Engineer: How does an antibody grip a surface where arginines crowd around small side chains and stretches of backbone? The target is a DUF448 domain-containing protein from Cellulomonadaceae, and the binder is an Fv, numbered sequentially along each chain.

Target sequence: MSTHVPIRSCVGCRTKDRRSALVRLVIDHRSDDHPVVTVDRSACAPGRGVWVHEHPRCLDRALTTRAFPRGLRTTRAVDLSQVTEWLHTIRR

Starting design: VH: QVQLVQSGAEVKKPGASVKVSCKASGYSFKYYAMGWFRQAPGQGLEWIGDIQIEIGITNYNEIFKGKATMTADTSTNTAYMELSSLRSEDTAVYYCSRPLNNMALDYWGQGTLVTVSS VL: DIQMTQRPDSLSASVGDRVTMSCKSSQSLDDDFGFDNYLTWYQQKPGQPPKLLIYWADKRASGVPDRFSGSGSGTDFTFTISSLQPEDIATYYCQNASYLHWTFGQGTKVEIK

A model of the two together, with the target as the first chain:
Amino acid sequence: MSTHVPIRSCVGCRTKDRRSALVRLVIDHRSDDHPVVTVDRSACAPGRGVWVHEHPRCLDRALTTRAFPRGLRTTRAVDLSQVTEWLHTIRR
Amino acid sequence: QVQLVQSGAEVKKPGASVKVSCKASGYSFKYYAMGWFRQAPGQGLEWIGDIQIEIGITNYNEIFKGKATMTADTSTNTAYMELSSLRSEDTAVYYCSRPLNNMALDYWGQGTLVTVSS
Amino acid sequence: DIQMTQRPDSLSASVGDRVTMSCKSSQSLDDDFGFDNYLTWYQQKPGQPPKLLIYWADKRASGVPDRFSGSGSGTDFTFTISSLQPEDIATYYCQNASYLHWTFGQGTKVEIK
Repeated sequence: MSTHVPIRSCVGCRTKDRRSALVRLVIDHRSDDHPVVTVDRSACAPGRGVWVHEHPRCLDRALTTRAFPRGLRTTRAVDLSQVTEWLHTIRR
Repeated sequence: QVQLVQSGAEVKKPGASVKVSCKASGYSFKYYAMGWFRQAPGQGLEWIGDIQIEIGITNYNEIFKGKATMTADTSTNTAYMELSSLRSEDTAVYYCSRPLNNMALDYWGQGTLVTVSS
Repeated sequence: DIQMTQRPDSLSASVGDRVTMSCKSSQSLDDDFGFDNYLTWYQQKPGQPPKLLIYWADKRASGVPDRFSGSGSGTDFTFTISSLQPEDIATYYCQNASYLHWTFGQGTKVEIK
């Protein structure tokens, strides 16, 4: 029996990888003015998501190109503090 | 209501520098980017660069790398663009504008005329 | 290096006319996510900054009258004023919004006969 593994594109490096090699991000609408881009490690949060490698280069590229809000199809400002803290943690 | 108020007109000699300010009000300044553009007399619009203020990332048009420098001060809600080694070809109206995440420019400053003449 | 070409360079029409102009890019205006509609339209009157009208090729910005519309994808885009009004005299610019480079068309000037 063959097993098909879901494939997603990393929004940082733009290459495809197994879903299990990537981390999902979603918009959390806690605030009316600036929704929060939130790391969804369980990949269970409802709504639109984007995927990225947990790797400094991919996170840096995604931040530089505004890939998170663009891929999540939001036009208004978002709070990226969770993503920047995540990047700092990885670089330690 | 969103406002972007730019510094006043400047007259410069070739080789000088100019620093244009853009004071923002009416929104959460640090959560948006700021873009810089120019328009020479009778010409279209040209992108200089943009700065993502919260995370400090700058992105310059290649032809302005080494010539333009963008900064922002969240304590005064003011963005800055400095243009060095001015030439007569740099005579233009300079604009700041707020990019949305879809790269649309929804609010613009009133413009700052920079005139470079010998 | 994406070039944006608008046509015509200028046009003259009567109040109430349907006005159409085009914007063609040298490359598809795509993003990292497989969408190819990253095109924005602006109106600029003399002595004023540009004003946002249309984003994502066909979405009206807040407060923009229904007579303004856009369409297209990839490399070919169209902007339409369904019934020209006197206050619509301006130059209209398209803009590449495909995330890394901000390039504008040369503009289409609209005048009233």

Analyst: It has to accommodate charge and shape together. Everything here about structure and binding comes from prediction, and none of it from measurement.

Engineer: The first mutant pairs light F33I with light Y99P. F33 lies against target V11, A67, R70 and G71, while Y99 hydrogen-bonds to R14 and touches T65 and R70. What are these edits likely to do to binding?

Analyst: Likely enhance it, so this becomes the parent. I33 trades V11 for R14, and P99 keeps T65 and R70 without the hydrogen bond. Light F35 and Y38 also reach target R70. Removing the bulky rings may let the light loops settle around that arginine, though neither edit is isolated.

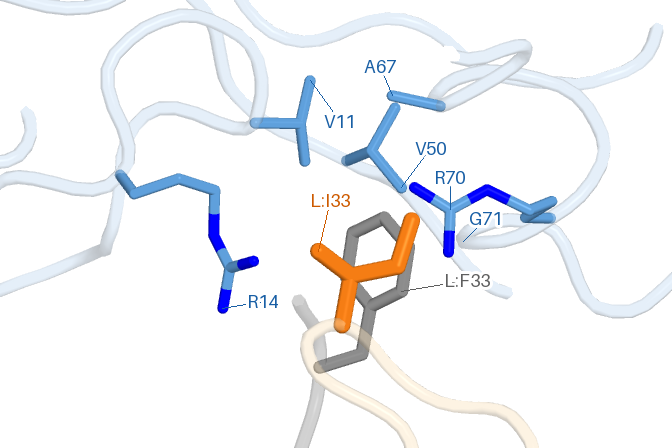
Light F33I is shown near target V11, R14, A67, R70 and G71, with the old side chain gray, the new one orange and target residues blue. In every panel, a dashed line is a polar contact in that particular model; the text counts only contacts that most of the models share.

Engineer: Heavy I55 touches target L63 and T84, and light F35 touches R70 and R73. Is a mutant with heavy I55V and light F35Y worse at binding than the parent?

Analyst: No, it is predicted to be equivalent, and the parent stays. V55 swaps L63 for L80, and Y35 keeps only R73. Both edits preserve the side chain's general character, which may explain the tolerance.

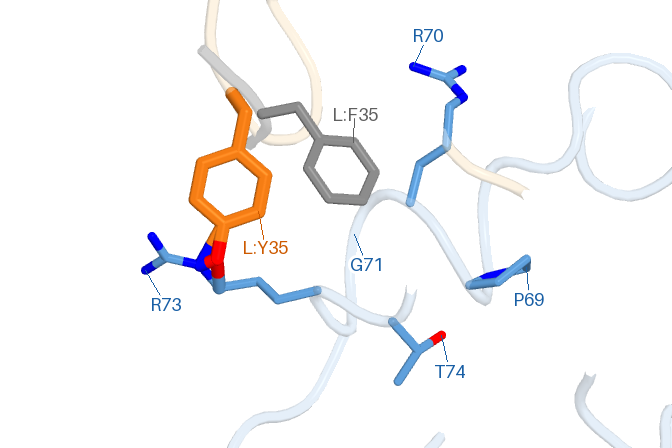
Light F35Y is shown with target R70, G71 and R73.

Engineer: Heavy N101, in CDR-H3, touches target P69 and T75 and hydrogen-bonds to the backbone of T75 and R76. Can you tell me whether N101F makes a weaker binder?

Analyst: Yes, weaker in the prediction, so it is dropped. F101 rests against P69, R76 and A77, but the hydrogen bonds vanish and heavy L100 leaves T75. The ring probably keeps the loop from pairing closely with the target backbone.

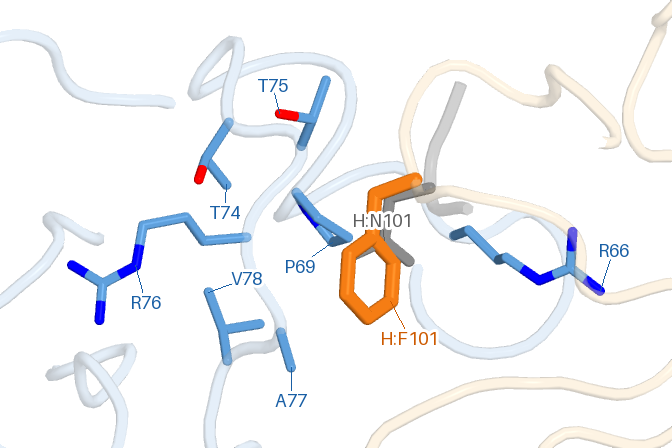
Heavy N101F is shown with target P69, T75, R76 and A77.

Engineer: Could light F35Y alone, where the phenylalanine meets target R70 and R73, give a tighter hold?

Analyst: No, the modelled hold stays similar, and F35 remains. Tyrosine keeps both arginines and adds a hydrogen bond to the R73 backbone. That bond may merely replace one with water.

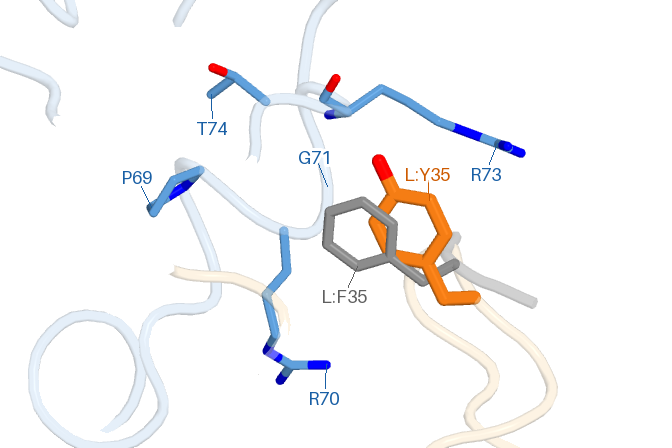
Light F35Y is shown beside target P69, R70 and R73.

Engineer: Heavy E54, in CDR-H2, sits close to target D79, acid beside acid. What's E54Q likely to do?

Analyst: Likely strengthen binding, and it joins the parent. Q54 hydrogen-bonds to D79 and the L80 backbone, and nestles against L80. An amide of nearly the same size presumably removes the repulsion while supplying a hydrogen-bond donor.

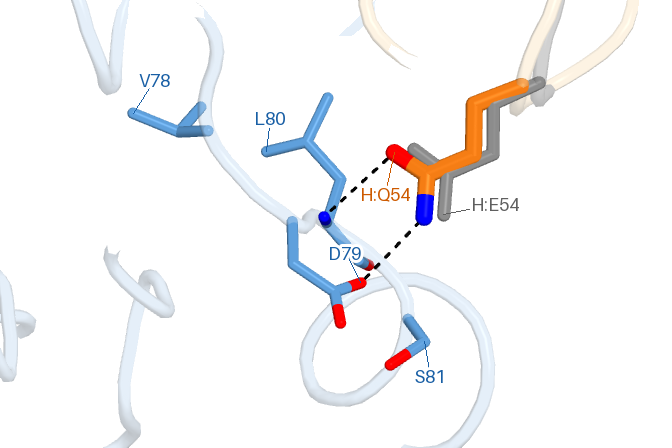
Heavy E54Q is shown with target D79 and L80.

Engineer: Heavy N102 touches target T75, and light I33 touches R14, A67 and R70. Does heavy N102L with light I33R bind worse than the parent?

Analyst: Yes, far worse by prediction, so neither is kept. L102 still meets T75, but R33 only grazes V11 and G71. Light D36 gains a salt bridge to target R73, while light D31 loses its bridge to R70, and heavy N101 and light F35 lose contacts too. Placing a positive charge among arginines is a plausible cause, but N102L may contribute.

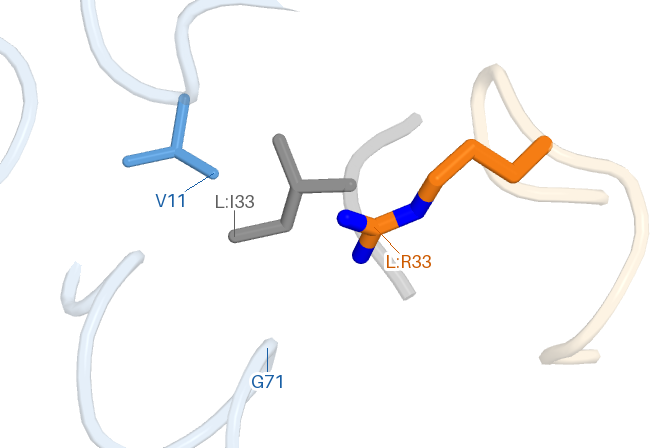
Light I33R is shown with target V11 and G71, the old binder laid onto the new pose.

Engineer: Heavy L100 only brushes target T75. I wonder whether L100F weakens binding.

Analyst: It comes out computationally equivalent, and the parent is unchanged. F100 finds no lasting contact, and heavy N102 slips off T75. This side chain seems to sit at the interface's edge.

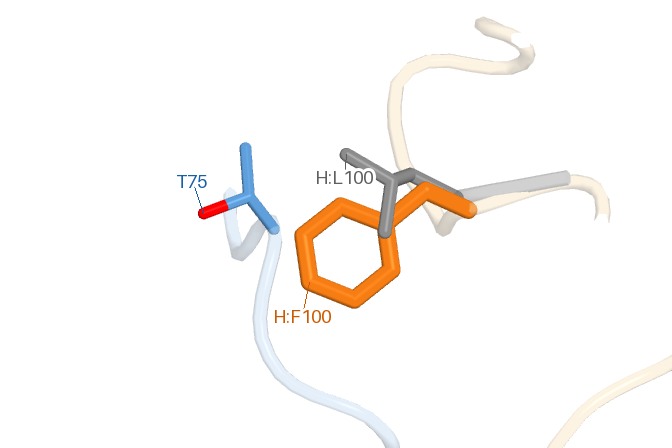
Heavy L100F is shown with target T75.

Engineer: Could heavy L100Y, replacing that same glancing contact with T75, tighten the hold?

Analyst: No, the expected hold is similar, so leucine stays. Y100 does lie against T75, but heavy N102 again loses it. Neither ring helps, suggesting that extra bulk here buys little.

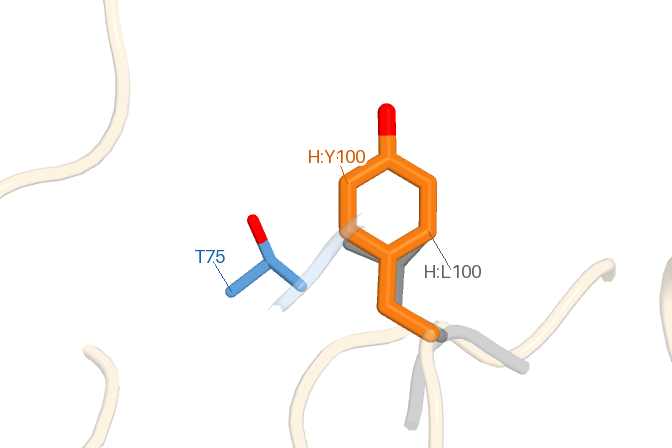
Heavy L100Y is shown with target T75.

Engineer: Back to light F35, against target R70 and R73. What's F35E likely to do?

Analyst: Likely nothing, and it isn't adopted. E35 forms a salt bridge with R73 but gives up R70. With phenylalanine, tyrosine and glutamate faring alike, this position is probably exposed enough to be permissive.

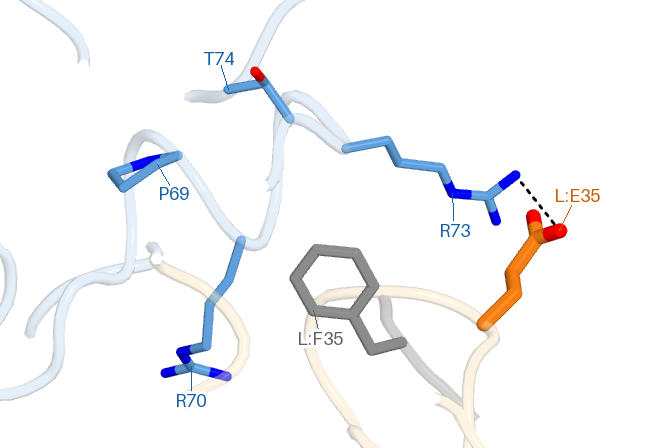
Light F35E is shown with target R70 and R73.

Engineer: Heavy P99 just skims target R66, and the backbone of light G34 hydrogen-bonds to R73. Is the mutant carrying heavy P99S and light G34I a worse binder?

Analyst: No, it is predicted to be better, and both enter the parent. S99 hydrogen-bonds to R66, as does the heavy L100 backbone. I34 keeps the R73 bond and covers A67, R70 and G71. Heavy Y31 and Y32 gain contacts with target A77, although light F35 and L100 each lose some contact. Serine plausibly satisfies the arginine while isoleucine fills space that glycine leaves empty, but their shares can't be separated.

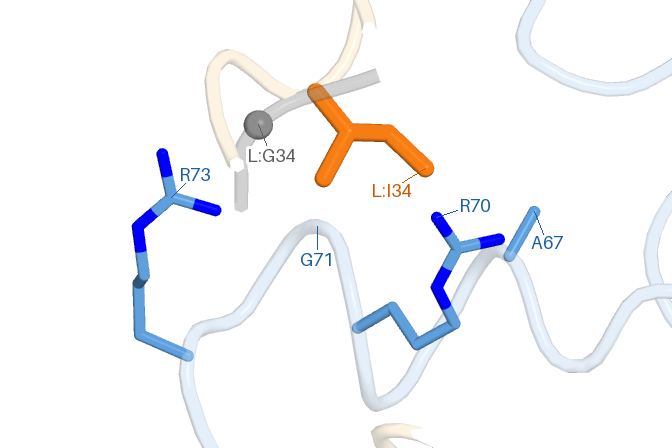
Light G34I is shown with target A67, R70, G71 and R73.

Engineer: Heavy N101 still meets target P69, T75 and R76, while light I33 now touches S9 and R14. Would you say heavy N101F plus light I33Q makes a weaker binder?

Analyst: Yes, a weaker one as modelled, so both are discarded. Q33 hydrogen-bonds to R14, but F101 retains only P69. Heavy Y31 and Y32 lose their new A77 contacts, and heavy Q54 loses its D79 bond. This echoes N101F alone, leaving the effect of I33Q uncertain.

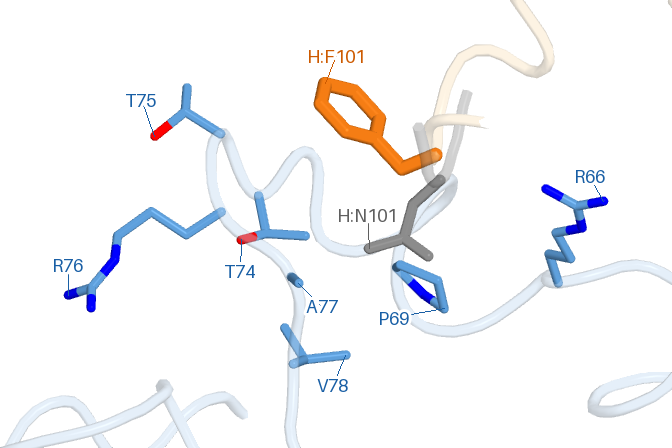
Heavy N101F is shown beside target P69, T75 and R76.

Engineer: Heavy Q54 bonds to target D79 and the L80 backbone. Could Q54R give a tighter hold?

Analyst: No, a looser predicted hold, so glutamine stays. R54 makes a salt bridge with D79 but abandons L80, and heavy Y32, I55 and L100 lose contacts as well. Arginine may be too long to engage D79 and L80 together. The neutral amide fares better here than either charge.

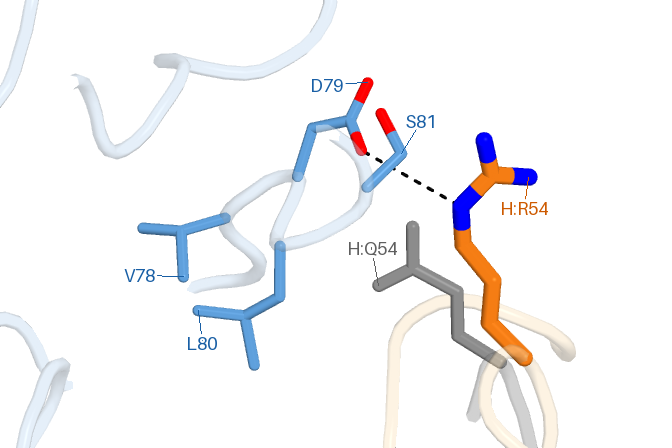
Heavy Q54R is shown with target D79 and L80.

Engineer: In CDR-H1, heavy S28 hydrogen-bonds to target H34, and heavy Y31 lies across H34, A77 and D79. What are S28T and Y31E together likely to do?

Analyst: Likely diminish binding, and the parent stands. T28 has no stable contact, E31 keeps only A77, and heavy Q54 loses its D79 bond. Letting go of H34 and bringing an acid near D79 could each be costly.

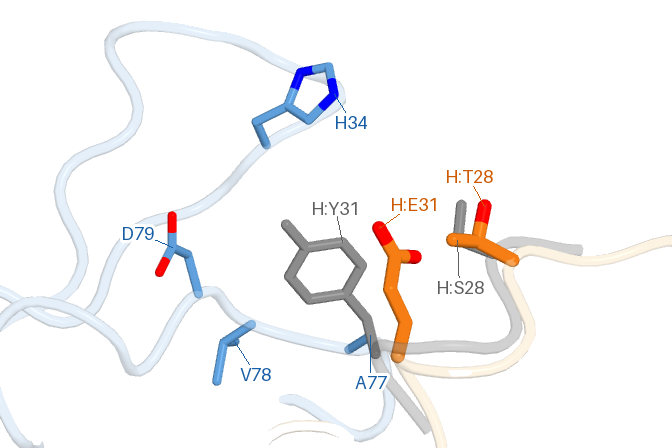
Heavy Y31E and S28T are shown with target H34, A77 and D79.

Engineer: Light D32 forms a salt bridge with target R14, and light D36 with R70. Is the D32G and D36T mutant worse than the parent?

Analyst: Yes, it is computed to be worse and is set aside. G32 hardly reaches R14, and T36 makes no consistent contact. Lost charge pairing is the likely reason, though the paired edits don't reveal which acid matters more.

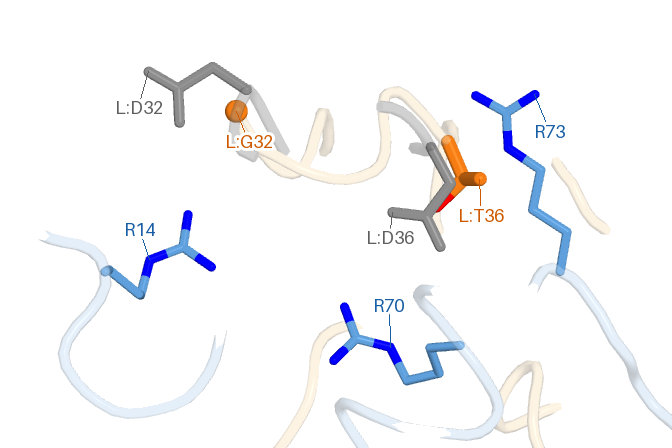
Light D36T and D32G are shown with target R14, R70 and R73.

Engineer: Heavy Y32 touches target R76 and A77 and hydrogen-bonds to the A77 backbone. Can you tell me whether Y32L weakens binding?

Analyst: Not weaker, just equivalent in the prediction, so tyrosine stays. L32 keeps only its contact with A77. Heavy D50 loses its R66 salt bridge and heavy N101 its T75 backbone bond, while heavy Y31 gains V78 and heavy N59 bonds to the T64 backbone. These shifts may offset each other, but the contacts don't clearly explain the tie.

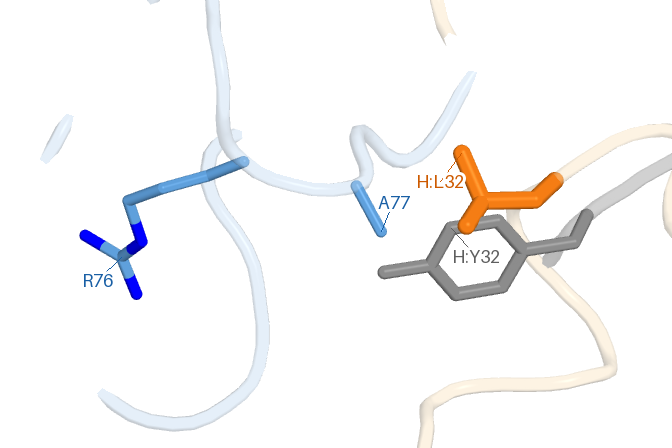
Heavy Y32L is shown with target R76 and A77.

Engineer: Which design comes out best overall?

Analyst: The parent carrying heavy E54Q and P99S with light F33I, G34I and Y99P. It is predicted to bind far better than the start, with a confidently modelled interface.

Final design: VH: QVQLVQSGAEVKKPGASVKVSCKASGYSFKYYAMGWFRQAPGQGLEWIGDIQIQIGITNYNEIFKGKATMTADTSTNTAYMELSSLRSEDTAVYYCSRSLNNMALDYWGQGTLVTVSS VL: DIQMTQRPDSLSASVGDRVTMSCKSSQSLDDDIIFDNYLTWYQQKPGQPPKLLIYWADKRASGVPDRFSGSGSGTDFTFTISSLQPEDIATYYCQNASPLHWTFGQGTKVEIK

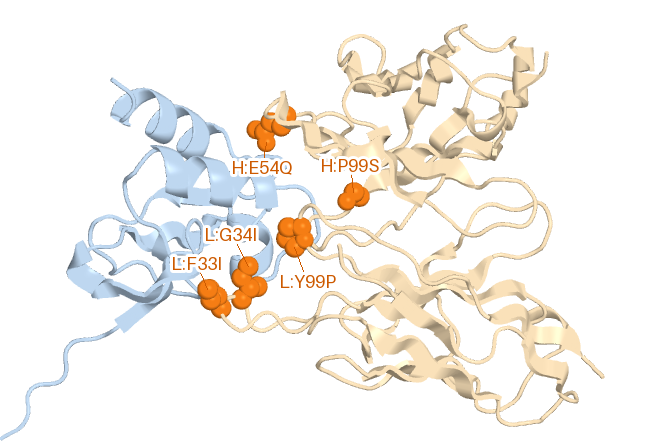
The whole final complex is shown with the target pale blue, the binder pale orange and side chains that differ from the start as orange spheres.

Engineer: So what does this target want from a binder?

Analyst: The predictions favor an acidic light CDR-L1, with D31, D32 and D36 facing target R14 and R70. The best design sets branched hydrophobic side chains at light 33 and 34, the latter over target A67 and G71, and a compact proline at light 99, although these come from paired edits.

On the heavy chain, they favor small polar N101 along the target's T75 and R76 backbone, and neutral Q54 bridging D79 and L80. Heavy S99 and D50 meet target R66, while S28 and Y31 hold H34. Light 35 and heavy 32, 55 and 100 tolerate the substitutions tried, without predicted gain.

They disfavor phenylalanine at heavy 101, either charge tried at heavy 54, and removing the light aspartates at 32 and 36 together. Arginine at light 33 and glutamate at heavy 31 are also suspect. An added salt bridge brings no predicted benefit here when neighboring contacts are lost with it.